# Designing a minibinder against the guanine nucleotide exchange factor MSS4, one round at a time

The target is the guanine nucleotide exchange factor MSS4 from Braconidae; the sequence shown may be one domain of it.

Target sequence: MMSAVIENDRETKCDANGKNNSRICCKFCPSVILNQGATTLVTHEFILPHMHPKNKDDDGQVDTINDYWLVEDMYTFENISVTKTVDNIKYLACADCEIGPVGYMDLDTKKSYVAISRVLYKDKT

Starting binder, a 67-residue minibinder: QLEAALEILRKAFKAESDAEARQLFEELLEELSPRKDSYFTFSRTDKRVAIREGGRELRFRFKNLDQ

This is the structural model for those sequences.
Amino acid sequence: MMSAVIENDRETKCDANGKNNSRICCKFCPSVILNQGATTLVTHEFILPHMHPKNKDDDGQVDTINDYWLVEDMYTFENISVTKTVDNIKYLACADCEIGPVGYMDLDTKKSYVAISRVLYKDKT
Amino acid sequence: QLEAALEILRKAFKAESDAEARQLFEELLEELSPRKDSYFTFSRTDKRVAIREGGRELRFRFKNLDQ
């Protein structure tokens, strides 16, 4: 069964069509990652390293994250950086400040997953 | 080597439709998949793509990304 967290997120972060109801933005700079209406929520367990700046070793700490914005193909992004490969995925980071991972890209399907907890949400006003 | 990725980017820069550009970016990802240390930055806001590997960075600007 879908967790109570994902059900609340669908009600607060999605429009009637299941798409994001606001812009999805970097936590650390003004960069817009995904425009309003670009993506949908999915539940998908994945382990991501803690967010860290470019060219800094991660500290070996990870988060298990279960809720993501699914991006069907890369052309959907407004601004994104596709970074190093680990196993069969590439990590995603902010295009402008390069802090990440904000999510990952599956290299078999070419679908991308942006963690709902690693971004900010801004209205188009 | 980055030469194949650069050729794909040159074609994407000349693409005449969103569908063609989308396909070329998919080909680009297939080319970059085995390259563990290649970074690819896509900016619709700045109408720019960049590929960075090691100390090299190559940047392209194109006009038709968000038409």
């Amino acid at each position: 069964m879908m967790s109570a967290v994902i059900e609340n997120d669908r009600e607060t972060k999605c429009d009637a069509n299941g798409k994001n109801n606001s812009r999805i933005c970097c936590k650390f700079c003004p960069s817009v990652i995904l425009n309003q209406g670009a993506t949908t929520l999915v539940t998908h367990e994945f382990i991501l390293p803690h967010m860290h700046p470019k060219n800094k070793d991660d500290d070996g700490q990870v988060d298990t994250i279960n809720d993501y914005w699914l991006v069907e193909d890369m052309y959907t992004f407004e601004n994104i950086s596709v970074t190093k490969t680990v196993d069969n995925i590439k990590y995603l980071a902010c295009a402008d400040c390069e802090i990440g991972p904000v999510g990952y890209m599956d290299l078999d399907t070419k679908k991308s997953y942006v963690a709902i907890s690693r971004v900010l949400y801004k209205d188009k006003t | 080597q980055l030469e194949a990725a650069l050729e794909i980017l040159r074609k994407a820069f000349k693409a005449e439709s969103d569908a063609e550009a989308r396909q070329l970016f998919e080909e680009l990802l297939e080319e970059l998949s085995p390259r563990k240390d290649s970074y690819f930055t896509f900016s619709r806001t700045d109408k720019r793509v960049a590929i960075r590997e090691g100390g090299r960075e190559l940047r392209f600007r194109f006009k038709n990304l968000d038409q």

Every structure and every effect on binding described here is computed from modelled complexes, not measured at the bench, so read each one as a prediction.

## Round 1: E26→M + F42→L

This round changes E26 on the binder's helix 2 to M and F42 on its strand 1 to L. Predicted affinity stays about the same, so the starting design remains the best design so far.

E26 sits close to the target's D73, acid facing acid. M26 removes that clash of charge and packs on D73 and K110. F42 packs on the target's M74 and F77, while L42 keeps only M74; the backbone pairing with I80 survives. Relief at one position may be offset by lost packing at the other, but the pair was tested together, so that is only an inference.

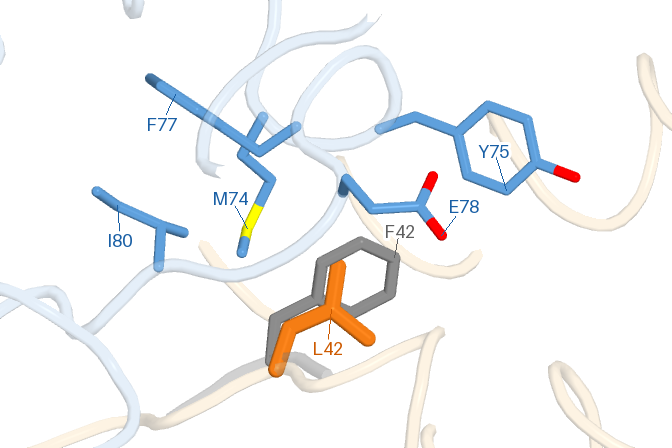
F42→L on the binder, with target residues M74, Y75, F77, E78 and I80 (old side chain gray, new one orange, target blue). The close-ups each come from a single predicted structure, whose polar contacts are dashed; the discussion ignores those that don't recur across predictions.

## Round 2: R22→I + Y39→M + F42→Q + S43→A

Four positions change here: R22 on helix 2, and Y39, F42 and S43 on strand 1. The combination is expected to be a far weaker binder, and the best design so far is kept.

Before the changes, R22 forms a salt bridge with the target's D73 and packs on Y75, Y39 packs on T83 and K84, F42 packs on M74 and F77, and S43 hydrogen-bonds to N79. Afterwards the model cannot place the binder reliably, so there are no new contacts to trust. A plausible reason is that the set removes a charge partner for D73 and puts a polar side chain where an aromatic one was packing. Which change matters most can't be told.

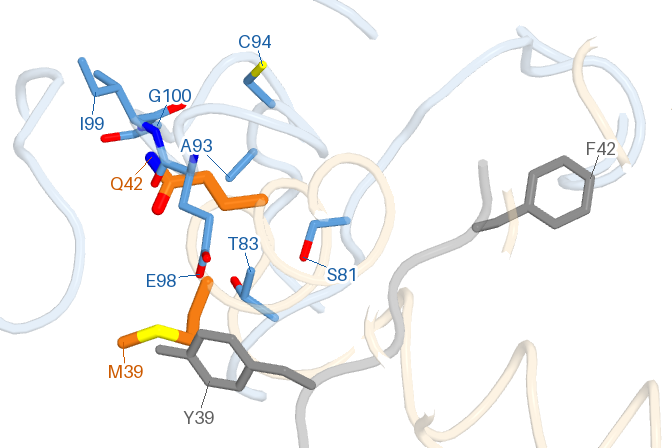
F42→Q and Y39→M, with the variant laid onto the earlier design's pose, near target residues S81, T83, A93, C94, E98, I99 and G100.

## Round 3: R52→K + L65→F

R52 on strand 2 becomes K, and L65 in a loop near the binder's C-terminus becomes F. Predicted binding is about level with the best design so far, which stays in place.

R52 has a salt bridge with the target's E98, but also sits near K54, a like charge. K52 loses the salt bridge and still has K54 for a neighbour. L65 packs on Y75 and reaches it with a backbone hydrogen bond; F65 has no lasting contact with the target. Elsewhere, the binder's E30 now packs on K110. The lost contacts seem to cost little, which suggests this edge of the interface contributes modestly.

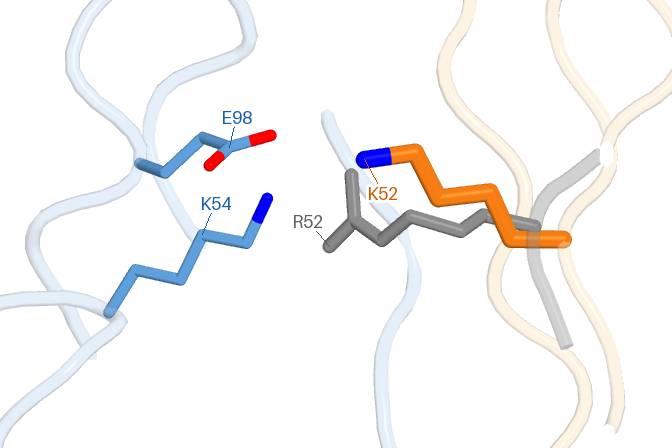
R52→K on the binder, with target residues K54 and E98.

## Round 4: S33→A + K36→P

S33, near the end of helix 2, becomes A, and K36 in the following loop becomes P. No real shift in predicted affinity results, and the best design so far is unchanged.

S33 only skims the target's T85, K90, L107 and K110, whereas A33 packs on L107. K36 packs on T85 and pairs with it backbone to backbone; P36 keeps the pairing but loses the side-chain packing. L65 also gives up its backbone hydrogen bond to Y75. A small nonpolar gain and a small packing loss may roughly cancel.

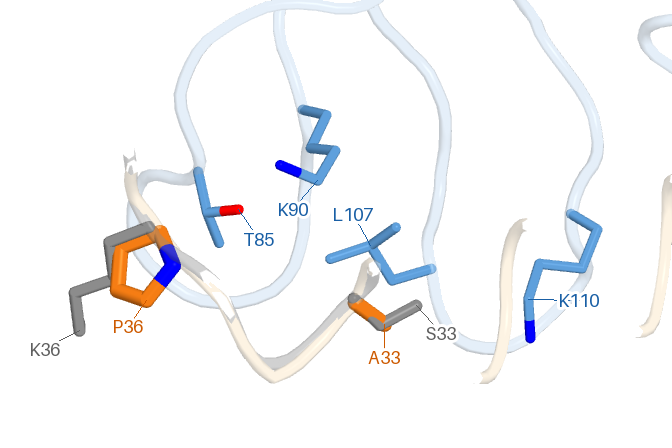
S33→A and K36→P on the binder, with target residues T85, K90, L107 and K110.

## Round 5: E26→R + K47→R

E26 on helix 2 is changed again, this time to R, together with K47→R on strand 2. This pair is predicted to strengthen binding, and it becomes the best design so far.

E26 is an acid beside the target's acidic D73. R26 reverses the charge and forms a salt bridge with D73. Position 47 has no steady contact with the target before or after. F40 loses its packing on V82 along the way. Swapping repulsion for attraction at position 26 is the likeliest explanation, though K47→R was never tested separately.

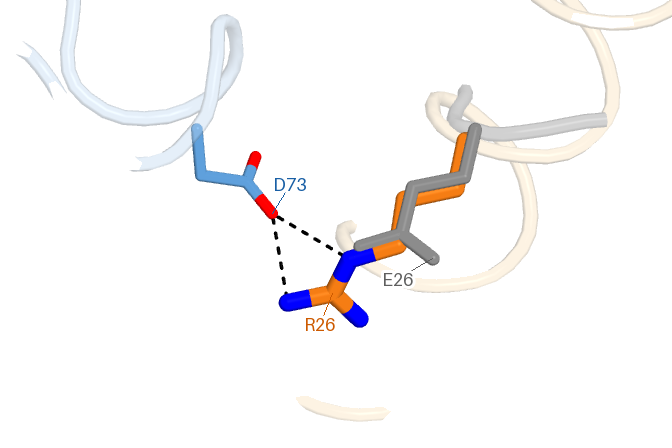
E26→R on the binder, with target residue D73.

## Round 6: T41→A

T41, in the middle of strand 1, becomes A. Predicted affinity falls, and the change is not carried forward.

T41 hydrogen-bonds to the target's S81 and packs on S81 and A95. A41 keeps only the packing on S81. Nearby, S38 trades its backbone hydrogen bond to K90 for one from its side chain, while Y39 drops K84 and picks up S81 and E98. As this is a single change, the drop belongs to it, probably because the shorter side chain gives up both the hydrogen bond and the contact with A95.

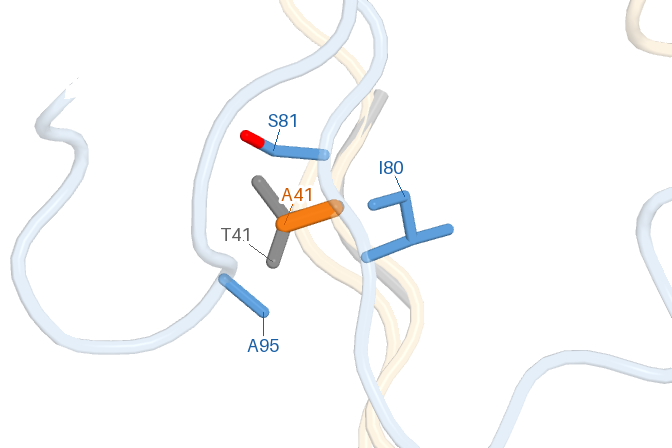
T41→A on the binder, with target residues I80, S81 and A95.

## Round 7: S43→R

S43, at the end of strand 1, becomes R. The variant is predicted to bind about as well as the best design so far, which holds its place.

S43 hydrogen-bonds to the target's N79. R43 gives that up, packs on A95 and forms a salt bridge with D96. Because D96 also lies near the binder's own acidic D46, a positive charge here makes sense. The new salt bridge may simply pay for the lost hydrogen bond.

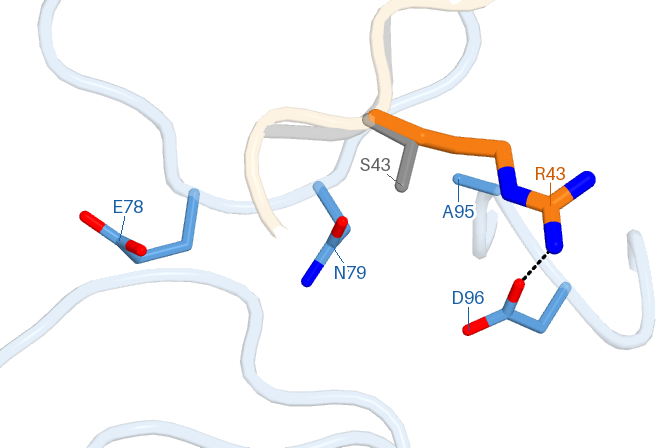
S43→R on the binder, with target residues E78, N79, A95 and D96.

## Round 8: S38→E + T41→M

S38, in the loop just before strand 1, becomes E, and T41 on the strand becomes M. The pair is expected to be a much weaker binder, so the best design so far stands.

S38 holds the target's K90 through a backbone hydrogen bond; E38 merely grazes V82, T83, K84 and K90. M41 still packs on A95 but loses the hydrogen bond to S81 and the packing on it. Y39 next door also lets go of T83 and K84. The contacts suggest that this end of the strand has loosened, but they don't say which change is responsible.

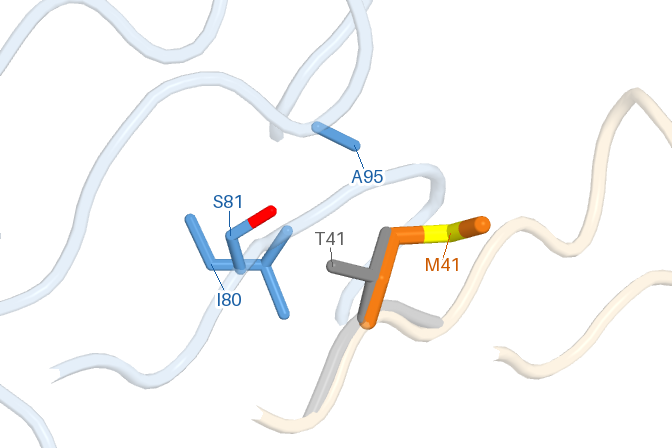
T41→M on the binder, with target residues I80, S81 and A95.

## Round 9: S33→A + T41→F

S33→A returns, now paired with T41→F. Predicted affinity barely moves, and neither change is kept.

A33 again packs on the target's L107. F41 loses T41's hydrogen bond to S81 but packs on S81, A95 and E98. A large aromatic side chain may make up in packing what it gives up in hydrogen bonding, with the caveat that A33 could be contributing too.

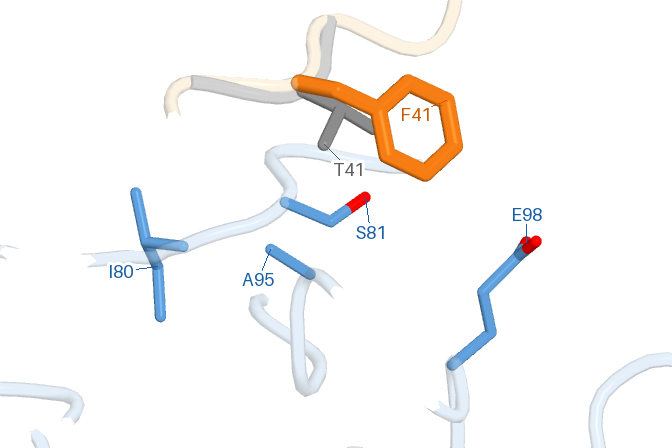
T41→F on the binder, with target residues I80, S81, A95 and E98.

## Round 10: R26→L + F40→L

R26 on helix 2 becomes L, and F40 on strand 1 also becomes L. Predicted binding comes out about equal, leaving the best design so far as it was.

R26 has its salt bridge with the target's D73; L26 hardly meets D73 at all. At position 40, both F and L pack on M74 and pair backbone to backbone with V82. T45 gains a hydrogen bond to E78. Losing a charge pair would be expected to hurt, so something may be compensating, but this round can't show what.

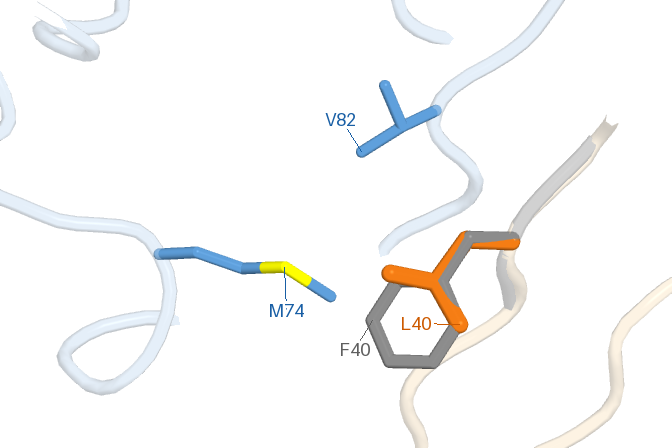
F40→L on the binder, with target residues M74 and V82.

## Round 11: F40→L

Here F40→L is made alone, with R26 left in place. Predicted affinity rises, and L40 enters the best design so far.

The listed contacts at position 40 are the same as before: packing on the target's M74 and backbone pairing with V82. The only gain is S33 packing on L107, so the contacts don't really explain the improvement. Set beside round 10, the result implies that R26→L was a cost, which fits the loss of its salt bridge with D73.

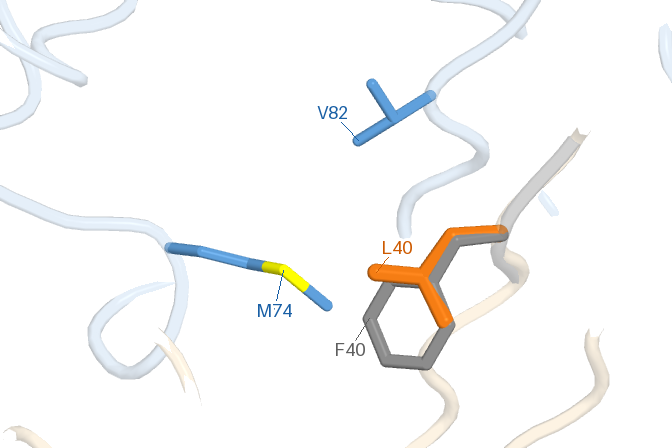
F40→L on the binder, with target residues M74 and V82.

## Round 12: L40→R

The same position is changed once more, from L to R. Predicted binding is far weaker, and L40 stays.

L40 packs on the target's M74. With R40 the model no longer gives a trustworthy placement, so its contacts can't be read. The likely reason is that a charged side chain is a poor match for a spot where F and L both pack on a nonpolar methionine.

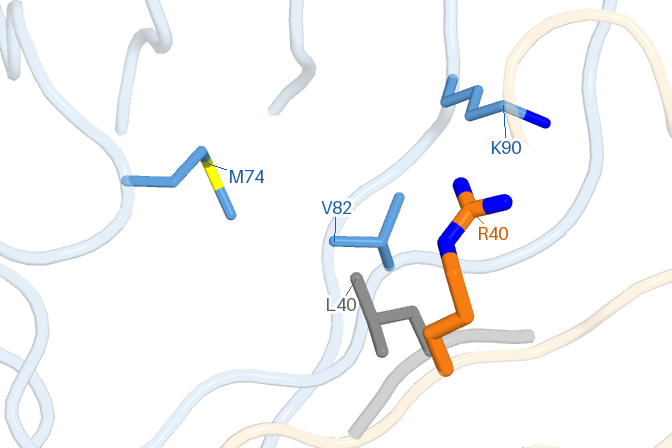
L40→R on the binder, with target residues M74, V82 and K90.

## Round 13: S33→A + Y39→I + R44→K + T45→K

Four changes arrive together: S33 on helix 2, Y39 on strand 1, and R44 and T45 in the loop after it. The set is predicted to weaken binding, and the best design so far is retained.

A33 packs on the target's L107, just as S33 now does. I39 keeps T83 but not K84. R44 uses its side chain to hydrogen-bond to the backbone of Y75 and F77 and forms a salt bridge with E78; K44 keeps the salt bridge but loses F77. K45 exchanges a hydrogen bond to N79 for a salt bridge with D96. Farther off, E30 loses its salt bridge with K110. Arginine's greater hydrogen-bonding capacity may matter at position 44, but the blame can't be assigned.

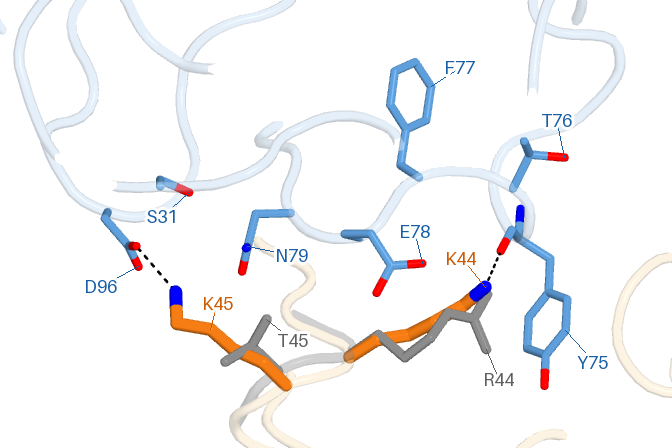
R44→K and T45→K on the binder, with target residues S31, Y75, T76, F77, E78, N79 and D96.

## Round 14: L32→Y

L32, near the end of helix 2, becomes Y. This single change is expected to give a much weaker binder, and it is dropped.

Both L32 and Y32 only brush the target's K90. Elsewhere, E30 stops packing on K110 and S33 stops packing on L107. Those losses look too small to account for so large a drop, so the cause remains open.

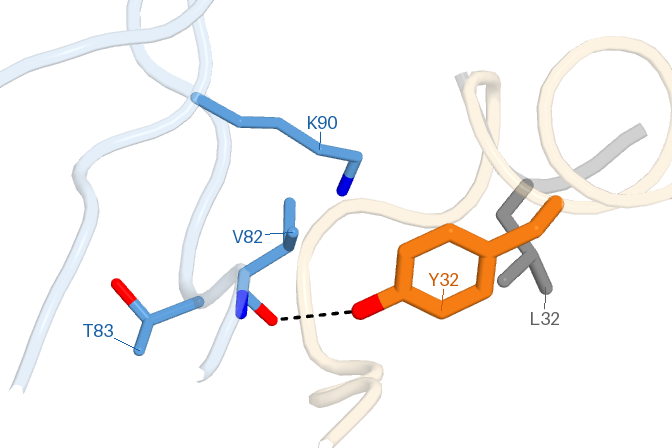
L32→Y on the binder, with target residues V82, T83 and K90.

## Round 15: F42→V

F42 on strand 1 becomes V, with nothing else altered. Predicted affinity is lower, and F42 remains.

F42 packs on the target's M74, Y75 and F77. V42 reaches only M74, though its backbone pairing with I80 persists. R44 loses its salt bridge with E78, while the backbones of R44 and T45 gain hydrogen bonds to N79. The smaller, non-aromatic side chain probably can't cover the two aromatic target residues.

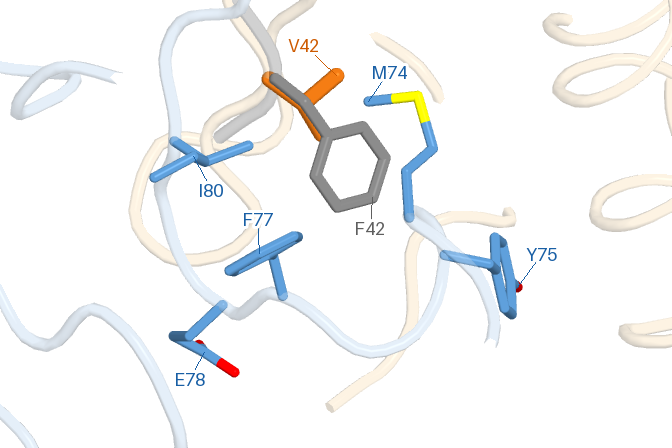
F42→V on the binder, with target residues M74, Y75, F77, E78 and I80.

## Round 16: F13→W + Y39→E + T41→D + R61→Y

This round changes F13 on helix 1, Y39 and T41 on strand 1, and R61 on strand 3. The combination is predicted to bind far more weakly, and the best design so far is untouched.

F13 and R61 have no steady contact with the target to begin with. Y39 packs on T83 and K84, and T41 packs on A95 and hydrogen-bonds to S81. The model finds no dependable placement for the variant. Two acids on a strand that was packing against the target are a reasonable suspect, but the other two changes can't be cleared.

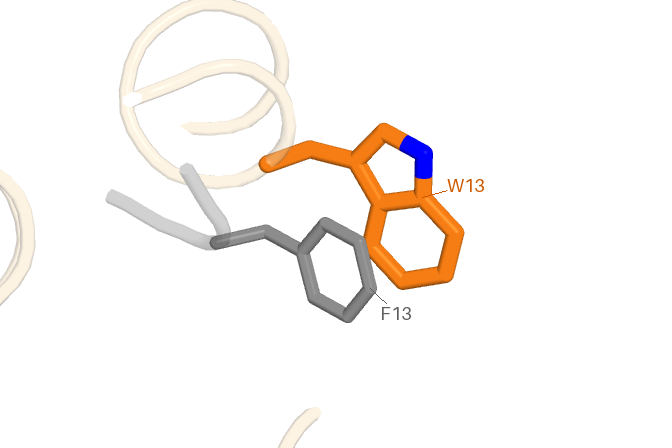
F13→W, with the variant laid onto the earlier design's pose; no target residue is close enough to be drawn.

## Round 17: A21→L + S33→I + Y39→I + T41→I

Two helix 2 positions, A21 and S33, and two strand 1 positions, Y39 and T41, all become larger or more nonpolar residues. Together they are predicted to strengthen binding, and the set becomes the best design so far.

L21 packs on the target's Y75, as A21 did. I33 adds K110 to its packing on L107. I39 keeps T83 and loses K84; I41 keeps A95 and loses the hydrogen bond to S81. L40 gains packing on V82 and a backbone hydrogen bond to S81. Some helix contacts thin out, including L29 on M74 and E30 on K110. Greater nonpolar character across the surface is a likely reason, but no single change can claim the gain.

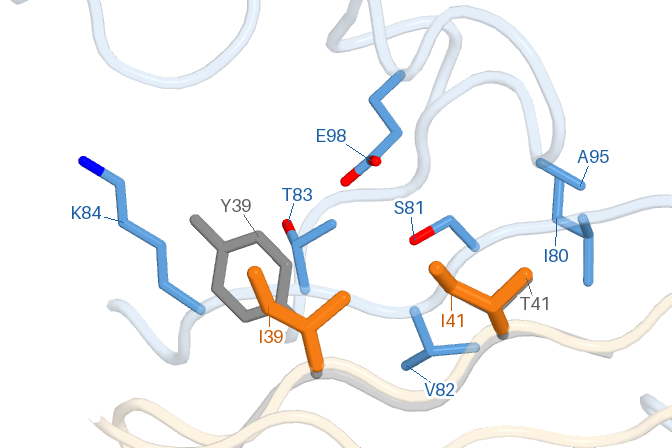
Y39→I and T41→I on the binder, with target residues I80, S81, V82, T83, K84, A95 and E98.

## The final design

The design from round 17 is the overall best, and its predicted binding is far stronger than the starting design's. It carries A21→L, E26→R, S33→I, Y39→I, F40→L, T41→I and K47→R.

Final binder: QLEAALEILRKAFKAESDAELRQLFRELLEELIPRKDSILIFSRTDRRVAIREGGRELRFRFKNLDQ

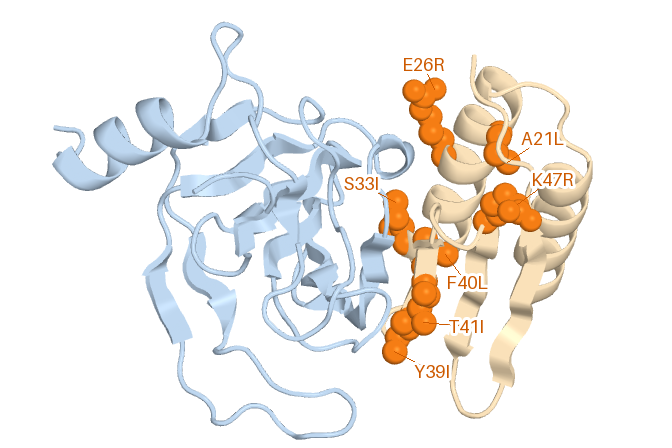
The whole final complex, with the target pale blue, the binder pale orange, and the side chains that differ from the start shown as orange spheres.

## What this target wants from a binder

The predictions favor a binder that lays one strand and one helix against MSS4. On the strand, position 40 wants a nonpolar side chain facing the target's M74: L is preferred to F, and R is predicted to be very damaging. Position 42 wants the aromatic F, which covers Y75 and F77. V is predicted to be weaker there, while L came out level only alongside another change.

Position 41 needs more than A. T offers a hydrogen bond to S81, and F or I can apparently replace it with packing, though both were tested in company. Position 39 accepts I in the final design, but the same change also appeared in a weaker set, so its own value is unsettled.

On the helix, position 26 favors a positive charge facing D73. E puts like charges together, and L appears to forfeit the benefit. R22 makes a similar salt bridge, but its only replacement came within a failed group. Position 33 tolerates A, and I fits the final set beside L107. L32 is best left alone, even though the contacts don't reveal why Y is so costly.

In the loop after the strand, R44 binds the backbone of Y75 and F77 and pairs with E78, so keeping it is sensible, if not proven. Position 43 can be S, facing N79, or R, facing D96, with little predicted difference.

Above all, the predictions advise against placing charge where the strand packs on nonpolar residues, and against placing acids beside D73. Groups of changes that failed together are warnings about the group, not verdicts on each member.